The target is an L,D-transpeptidase catalytic domain-containing protein from Pseudomonadota, and the sequence shown may be just one domain of it. The binding site is formed almost entirely by loops.

Target sequence: MARIGSGSPPPDAPLAQQADLVRVYKSERRMVLLKGDVPISTYRISLGQAADAGRKQREGDEKTPEGRYEIDWRNPKSMAHLSLHISYPNPDDRRNAESNGFPPGGNIMIHGLQEAHRLWDWTDGCIAVTNTEMRDIWARVPNHTPIDIMP

Starting binder, a helical minibinder of 69 residues: QPLTIAELREEYDRILAAAQRRAAGAASEADRQAIMRKGYNKFMNLVLKKGGDKELFLKLADEFLEKIK

The predicted pose of the binder on its target:
């Protein structure tokens, strides 16, 4: 079992095996990597503790966002092994939070965790997978890949 | 600021003890589990936000999970 944060991230996968879209189905707790509308990989995910209560509306609400975003940067030295940053908040999220007088929050990631901890939705809004799955995702999902997060 | 080793252990002990105290008043095993899971979630998210010794974090996370079972 690899230590959290040990070792180098994997090399990028061949282009034919890289995603051009990430799609998350919150209700299914499922994340799919797509290339040309064809699923090339799928993962069971843990979400924010309040993910079933709708889209993220403000900092601290423990909800996972819904909408269209992109993977805008990646952290190979994450406390959670590896992480991909999701570009939350988008303009719609900012307008929604602002109209209600709250900061929208941020720092929504896809990140790893040890397999023994894939039990329930425990995050503050991030999308968690296992470390093994996170290495596969890292290799297949370059920066600027769009991500659609569905209910 | 990253948690020191001592601070990480202190936060674990504090959060676990608080969760166990609240769980002692639970009306059912399901309620006990829910309360303990909230403690686990709090510990996990605190350390992921602040940072700290990764090996100790992983060990303590496993220990917390064993307390729930």
């Amino acid at each position: 079992m690899a230590r959290i944060g040990s070792g180098s991230p994997p090399p990028d996968a061949p282009l034919a095996q890289q995603a051009d879209l990430v799609r998350v189905y919150k209700s299914e707790r499922r994340m799919v990597l797509l290339k040309g509308d064809v699923p090339i990989s799928t993962y069971r995910i843990s979400l924010g503790q309040a993910a079933d209560a709708g889209r993220k509306q403000r900092e601290g609400d423990e909800k996972t966002p819904e909408g269209r975003y992109e993977i805008d940067w990646r952290n190979p030295k994450s406390m959670a092994h590896l992480s991909l940053h999701i570009s939350y908040p988008n303009p719609d999220d900012r307008r929604n939070a602002e109209s209600n007088g709250f900061p929208p929050g941020g720092n929504i990631m896809i990140h790893g965790l040890q397999e023994a901890h894939r039990l329930w939705d425990w995050t503050d809004g991030c999308i968690a997978v296992t470390n093994t799955e996170m290495r596969d995702i890292w290799a297949r999902v370059p920066n600027h890949t769009p991500i659609d997060i569905m209910p | 600021q990253p948690l020191t080793i001592a601070e990480l252990r202190e936060e674990y002990d504090r959060i676990l003890a608080a969760a166990q105290r609240r769980a002692a008043g639970a009306a059912s095993e399901a309620d006990r589990q829910a309360i303990m899971r909230k403690g686990y979630n709090k510990f996990m998210n605190l350390v992921l936000k602040k940072g700290g010794d990764k090996e100790l974090f992983l060990k303590l996370a496993d220990e917390f999970l064993e307390k729930i079972k």

At this site the target presents nonpolar side chains, including Met79, Leu113, Trp120 and Trp122, among polar and charged ones such as Gln49, Glu115, Arg118 and Asp124. Every structure and outcome here comes from a computer prediction of the interface, not from measurement.

## Mutant 1: L65E

What happens when Leu65, on binder helix 3, becomes an acidic glutamate? The leucine lies against the target's Ala116, His117, Leu119 and Trp120.

The mutant ties in silico with the parent sequence, meaning the best design so far, and is not kept. Glu65 forms a hydrogen bond to target His117 and a salt bridge with Arg118, but the pose shifts and binder Tyr40 loses contact with target His117 and Trp122. The gains and losses may cancel.

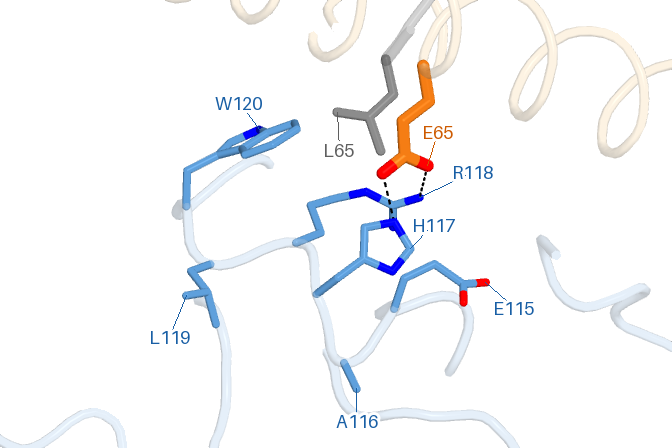
L65E beside target residues Glu115 to Trp120, with the old side chain gray, the new one orange and the target's residues blue. Here and below, any dashes link polar atoms that lie close in one sampled model; some don't hold up in repeat predictions, and the text doesn't count them.

## Mutant 2: V47P

How does binder helix 2 respond to proline in place of Val47? The valine only grazes the target's Met79.

The modelled interaction is about as strong as before, and the parent sequence stays. Pro47 is just as peripheral, while binder Tyr40 switches its hydrogen bond from target His117 to Arg118 and binder Lys49 pairs with target Asp124. Proline usually strains a helix, but no net cost shows here.

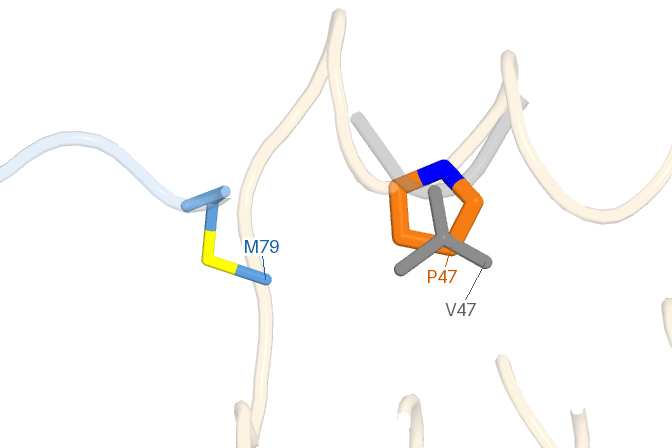
V47P next to the target's Met79.

## Mutant 3: R37K

Does it matter which basic residue sits at binder position 37? Arg37, on helix 2, rests against the target's Trp120 and is exchanged for lysine.

This mutant outperforms the parent sequence in silico, so R37K is carried forward. Lys37 still rests on Trp120. Elsewhere, binder Phe57 reaches target Leu113 and binder Leu65 reaches target Glu115, although binder Asp62 nears that same acid and binder Tyr40 leaves target His117 and Trp122. The benefit may come from this resettling, since the local contact does not explain it.

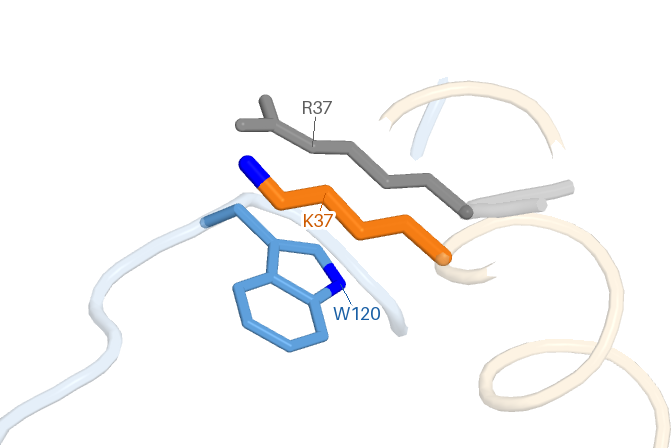
R37K with the target's Trp120.

## Mutant 4: N45D

Can aspartate stand in for the similarly shaped Asn45 on binder helix 2? The asparagine hydrogen-bonds to the backbone of target Trp122 and touches Thr123.

The modelled interaction gets much weaker. Asp45 makes neither contact and sits close to the target's Asp124. The likely cause is that a neutral amide able to donate a hydrogen bond has given way to a negative charge beside another one.

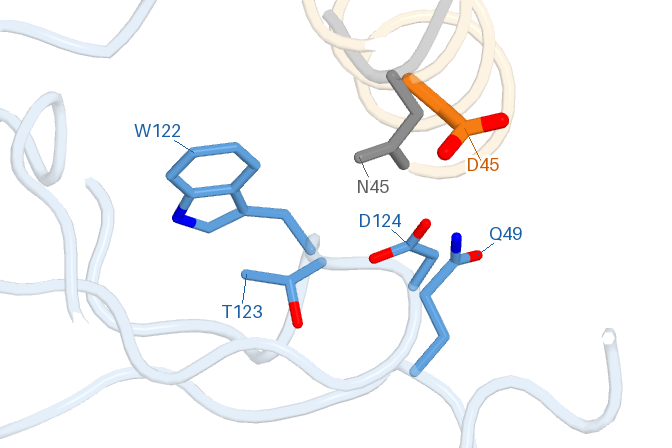
N45D among the target's Gln49, Trp122, Thr123 and Asp124.

## Mutant 5: K37I

What if binder Lys37, which lies on the target's Trp120, becomes a nonpolar isoleucine?

In silico, the mutant underperforms by a wide margin. Ile37 still touches Trp120, but binder Ile68 loses that ring and binder Leu65 loses target Arg118. A long, flexible, positive side chain such as lysine or arginine may suit the aromatic ring better than a short branched one, and may help helix 3 stay seated.

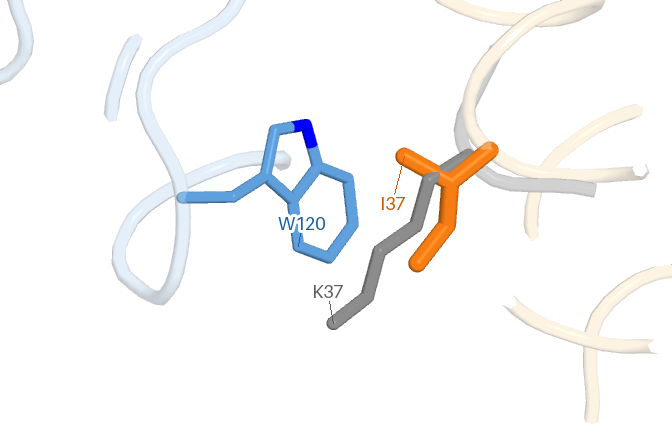
K37I alongside the target's Trp120.

## Mutant 6: G52F

What does a phenylalanine ring do in place of Gly52? This glycine sits in a binder loop, at the very edge of contact with target Met79.

The result is a far weaker modelled interaction. Phe52 gains no real hold on Met79, while binder Lys54 loses its hydrogen bond to the backbone of target Ser78 and binder Leu65 leaves target Arg118. Glycine allows backbone angles that other residues resist, so it may let the loop position helix 3.

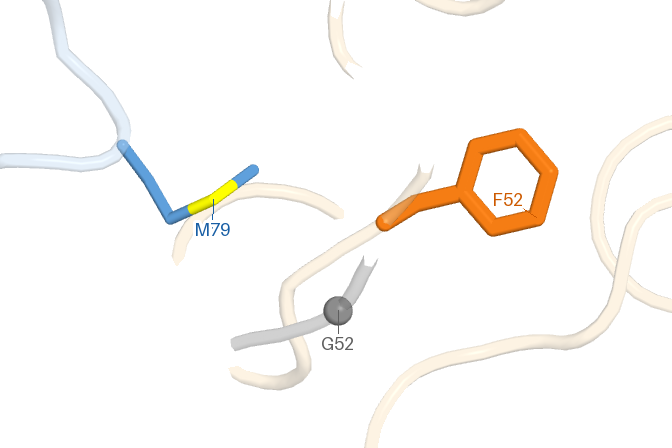
G52F near the target's Met79.

## Mutant 7: L48N

How does asparagine, similar in size but polar, compare with Leu48 on binder helix 2? The leucine nestles among the target's Met79, Ala80 and Trp122.

The mutant heavily underperforms the parent sequence in silico. The prediction cannot place it reliably on the target, so its contacts are unknown. A reasonable inference is that this nonpolar patch gives an amide little in return for the water it must shed.

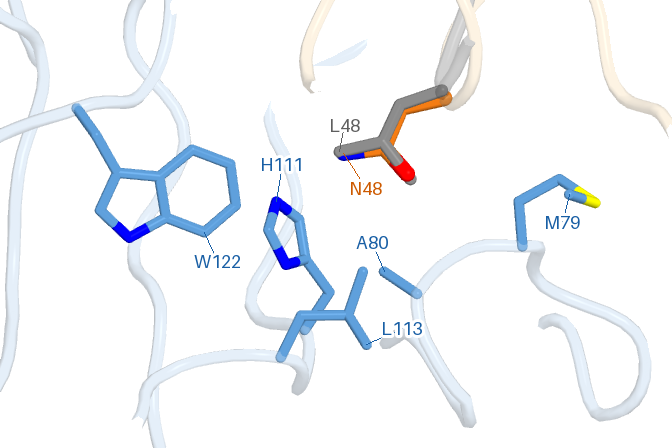
L48N with the target's Met79, Ala80, His111, Leu113 and Trp122.

## Mutant 8: I68D

What follows when Ile68, near the binder's C-terminus, becomes aspartate? From helix 3, the isoleucine leans on the target's Trp120.

The modelled interaction gets weaker. Asp68 finds no lasting partner, and the contacts of binder Met44 with target Leu113 and binder Leu65 with target Glu115 also go. A small charged group is probably a poor substitute for hydrocarbon against the tryptophan ring.

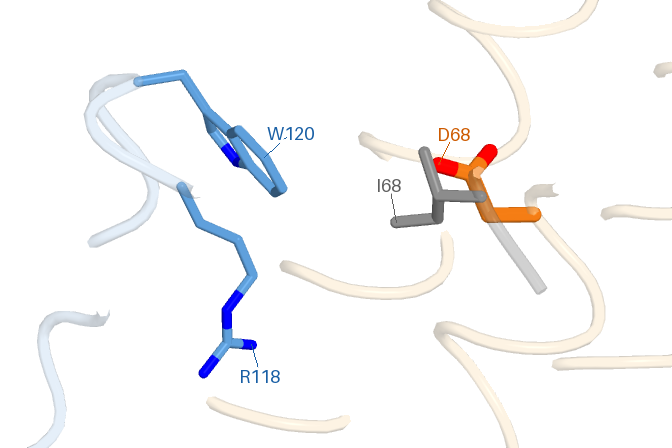
I68D beside the target's Arg118 and Trp120.

## Mutant 9: K69R

Does arginine behave differently from Lys69 at the tip of the binder chain? The lysine touches target Arg118, bringing two positive charges together.

Mutant and parent sequence come out about level in silico, so lysine stays. Arg69 has no consistent contact with the target. Losing a touch and a repulsion together may amount to little.

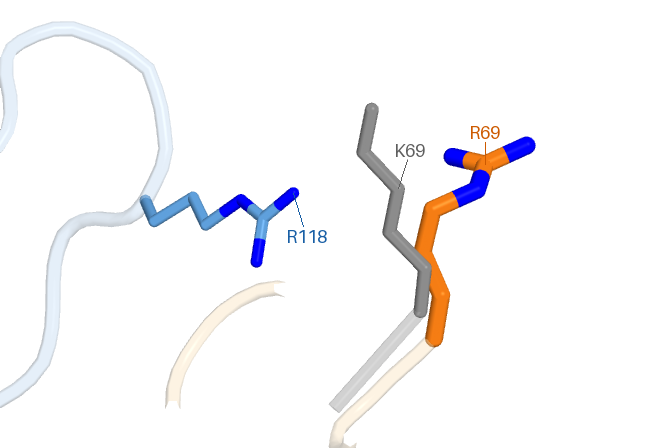
K69R with the target's Arg118.

## Mutant 10: L58S

What is the effect of a small, polar serine in place of Leu58 on binder helix 3? In the parent sequence, this leucine meets the target's Leu113.

The modelled interaction becomes much weaker. Ser58 hydrogen-bonds to target Gln114, and binder Asn45 to target Asp124, but position 58 no longer covers Leu113 and binder Leu65 loses target Glu115 and Arg118. The new hydrogen bonds, which must compete with water, apparently cannot repay the lost packing.

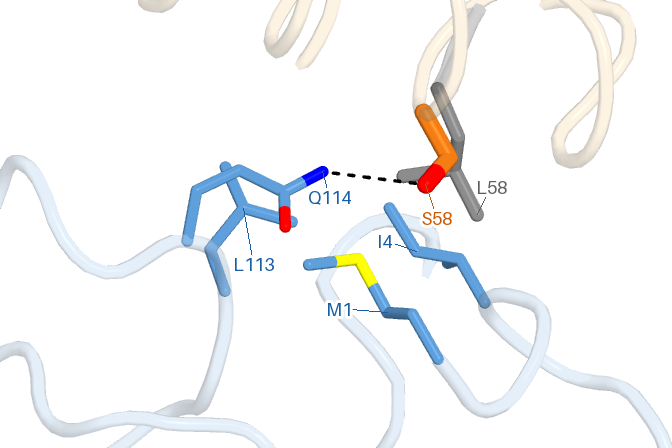
L58S with target residues including Leu113 and Gln114.

## Mutant 11: N41V

How does valine fare at Asn41 on binder helix 2? The asparagine hydrogen-bonds to the target's Gln49 and Trp120 while fitting against Gln49 and Trp122.

This mutant underperforms badly in silico. Val41 keeps the packing, but its side chain cannot form either hydrogen bond. Binder Asn45 also loses target Thr123, though binder Tyr40 regains target His117. The amide's hydrogen bonds therefore seem to be what matters at position 41.

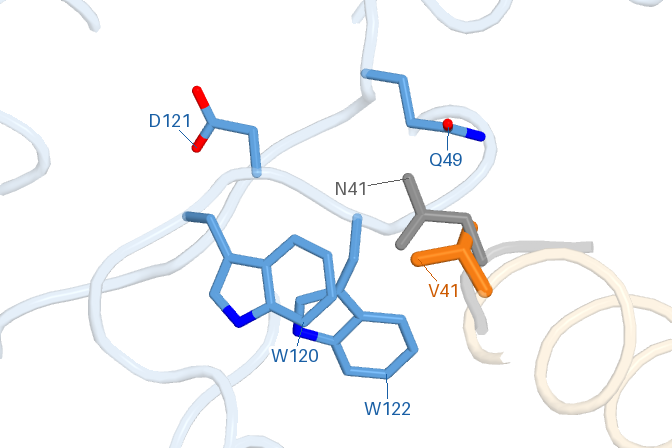
N41V among the target's Gln49, Trp120, Asp121 and Trp122.

## Mutant 12: A61R

What happens if Ala61, on binder helix 3, grows into an arginine? The alanine has no regular contact with the target.

The modelled interaction gets stronger, and the parent sequence now carries R37K + A61R. Arg61 hydrogen-bonds to the backbone of target Leu113 and forms a salt bridge with Glu115, while binder Leu65 gives up target Trp120. The gain likely comes from a long, positive side chain reaching partners that alanine could not.

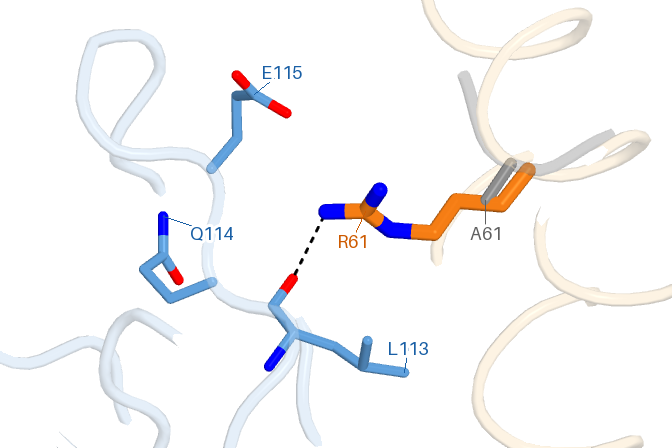
A61R next to the target's Leu113, Gln114 and Glu115.

## Mutant 13: K69R

With Arg61 in place, what does exchanging binder Lys69 for arginine do? The lysine now only brushes the target's Arg118.

Again the modelled interaction is essentially unchanged, and the edit is dropped. Arg69 lies against Arg118, and binder Asn45 adds a hydrogen bond to target Asp124. Contact between like charges at a probably mobile chain end may be worth little.

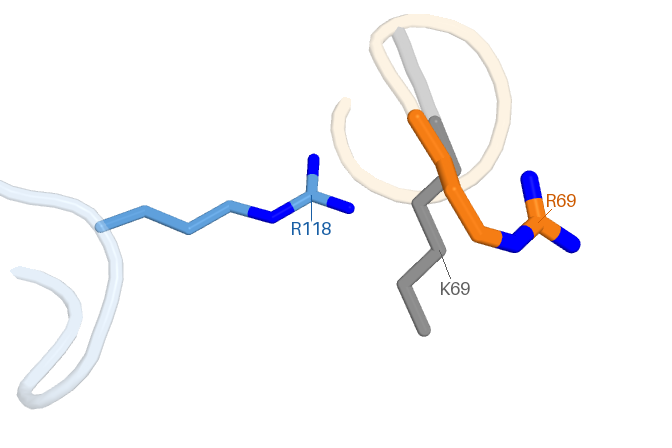
K69R shown near the target's Arg118.

## Mutant 14: L48I

Is the exact shape of binder Leu48 important? It contacts the target's Met79, Ala80 and Trp122, and is replaced by its isomer, isoleucine.

The two perform about equally in silico, so leucine remains. Ile48 keeps Ala80 and Trp122 but not Met79. Taken with L48N, this suggests that nonpolar character matters more here than where the side chain branches.

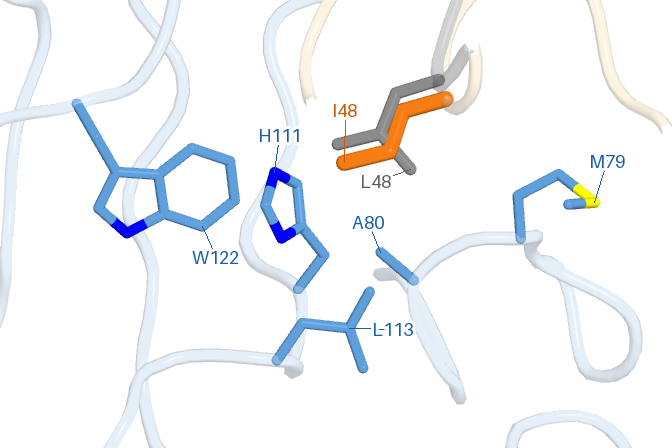
L48I among the target's Met79, Ala80, His111, Leu113 and Trp122.

## Mutant 15: A27R

What does arginine do in place of Ala27, a binder loop residue with no stable target contact?

The modelled interaction holds about steady, and the parent sequence is retained. Arg27 finds no stable contact either. Unlike position 61, this spot appears too far from the target for a longer side chain to matter.

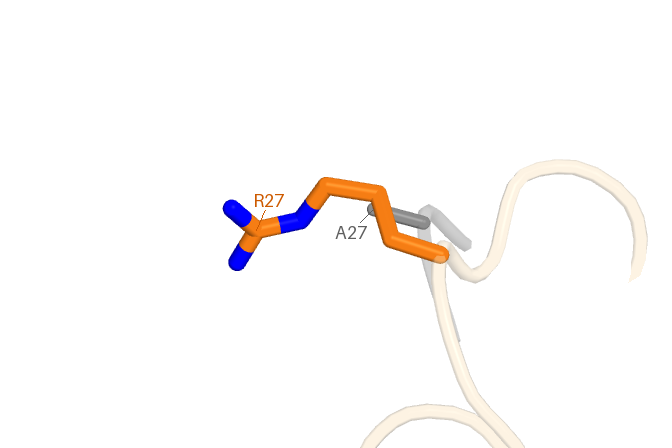
A27R, with no target residue close enough to be drawn.

## Mutant 16: Y40Q

Can glutamine take over from Tyr40 on binder helix 2? In the current parent sequence, the tyrosine sits against the target's Trp120.

The mutant underperforms sharply in silico. Gln40 loses Trp120 and only skims target Arg118. Two hydrogen bonds also vanish, one from binder Arg61 to the target Leu113 backbone and one between the binder Leu65 backbone and target Arg118. The aromatic ring probably both covers Trp120 and helps keep helix 3 aligned with its partners.

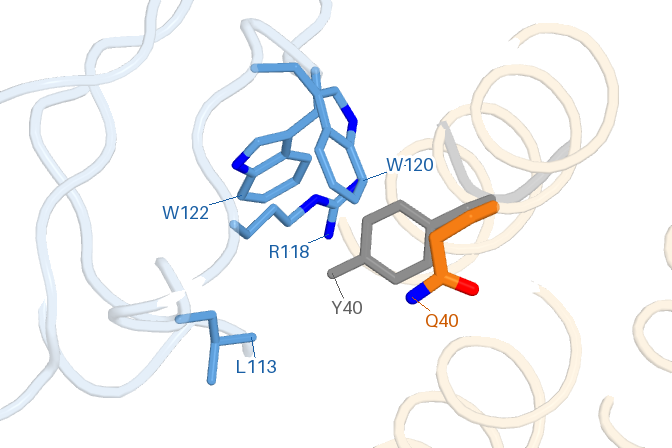
Y40Q with the target's Leu113, Arg118, Trp120 and Trp122.

## The resulting design

The best design is mutant 12, R37K + A61R, which far outperforms the starting binder in silico and has a confidently predicted interface.

Final sequence: QPLTIAELREEYDRILAAAQRRAAGAASEADRQAIMKKGYNKFMNLVLKKGGDKELFLKLRDEFLEKIK

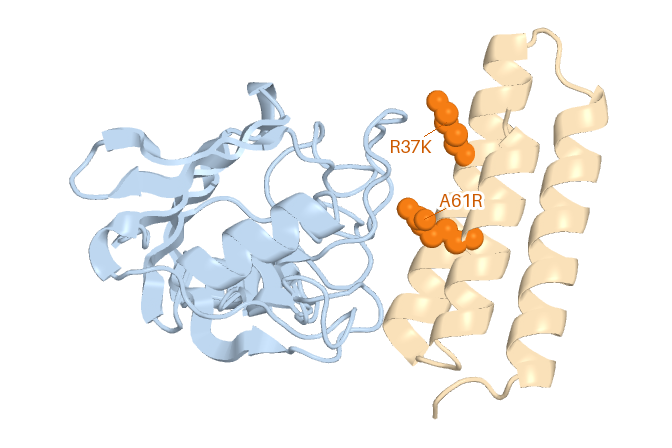
The whole final complex, with the target pale blue, the binder pale orange and the side chains of R37K + A61R as orange spheres.

## What this target wants

The predictions favor a binder that covers the target's nonpolar loop residues with sizeable side chains. Around target Trp120, that means aromatic Tyr40, nonpolar Ile68 and a long basic residue at 37, with lysine preferred to arginine. Target Ala80 and Trp122 call for leucine or isoleucine at binder position 48, and target Leu113 for a nonpolar residue such as leucine at 58. Binder Met44 and Phe57 also line this surface, although neither is tested by an edit.

The favored polar groups have specific partners. Binder Asn41 hydrogen-bonds to target Gln49 and Trp120, and binder Asn45 to the target Trp122 backbone. Binder Arg61 engages both the target Leu113 backbone and Glu115. Glycine is preferred to phenylalanine at binder position 52, perhaps because it helps binder Lys54 reach target Ser78.

The predictions argue against placing an acid at position 45 beside target Asp124, replacing the packing residues at 40, 48, 58 or 68 with polar ones, and putting branched nonpolar residues at 37 or 41. The edits tried at 27, 47, 65 and 69 make little difference. New polar contacts look most useful when they add to the main nonpolar packing and leave it intact.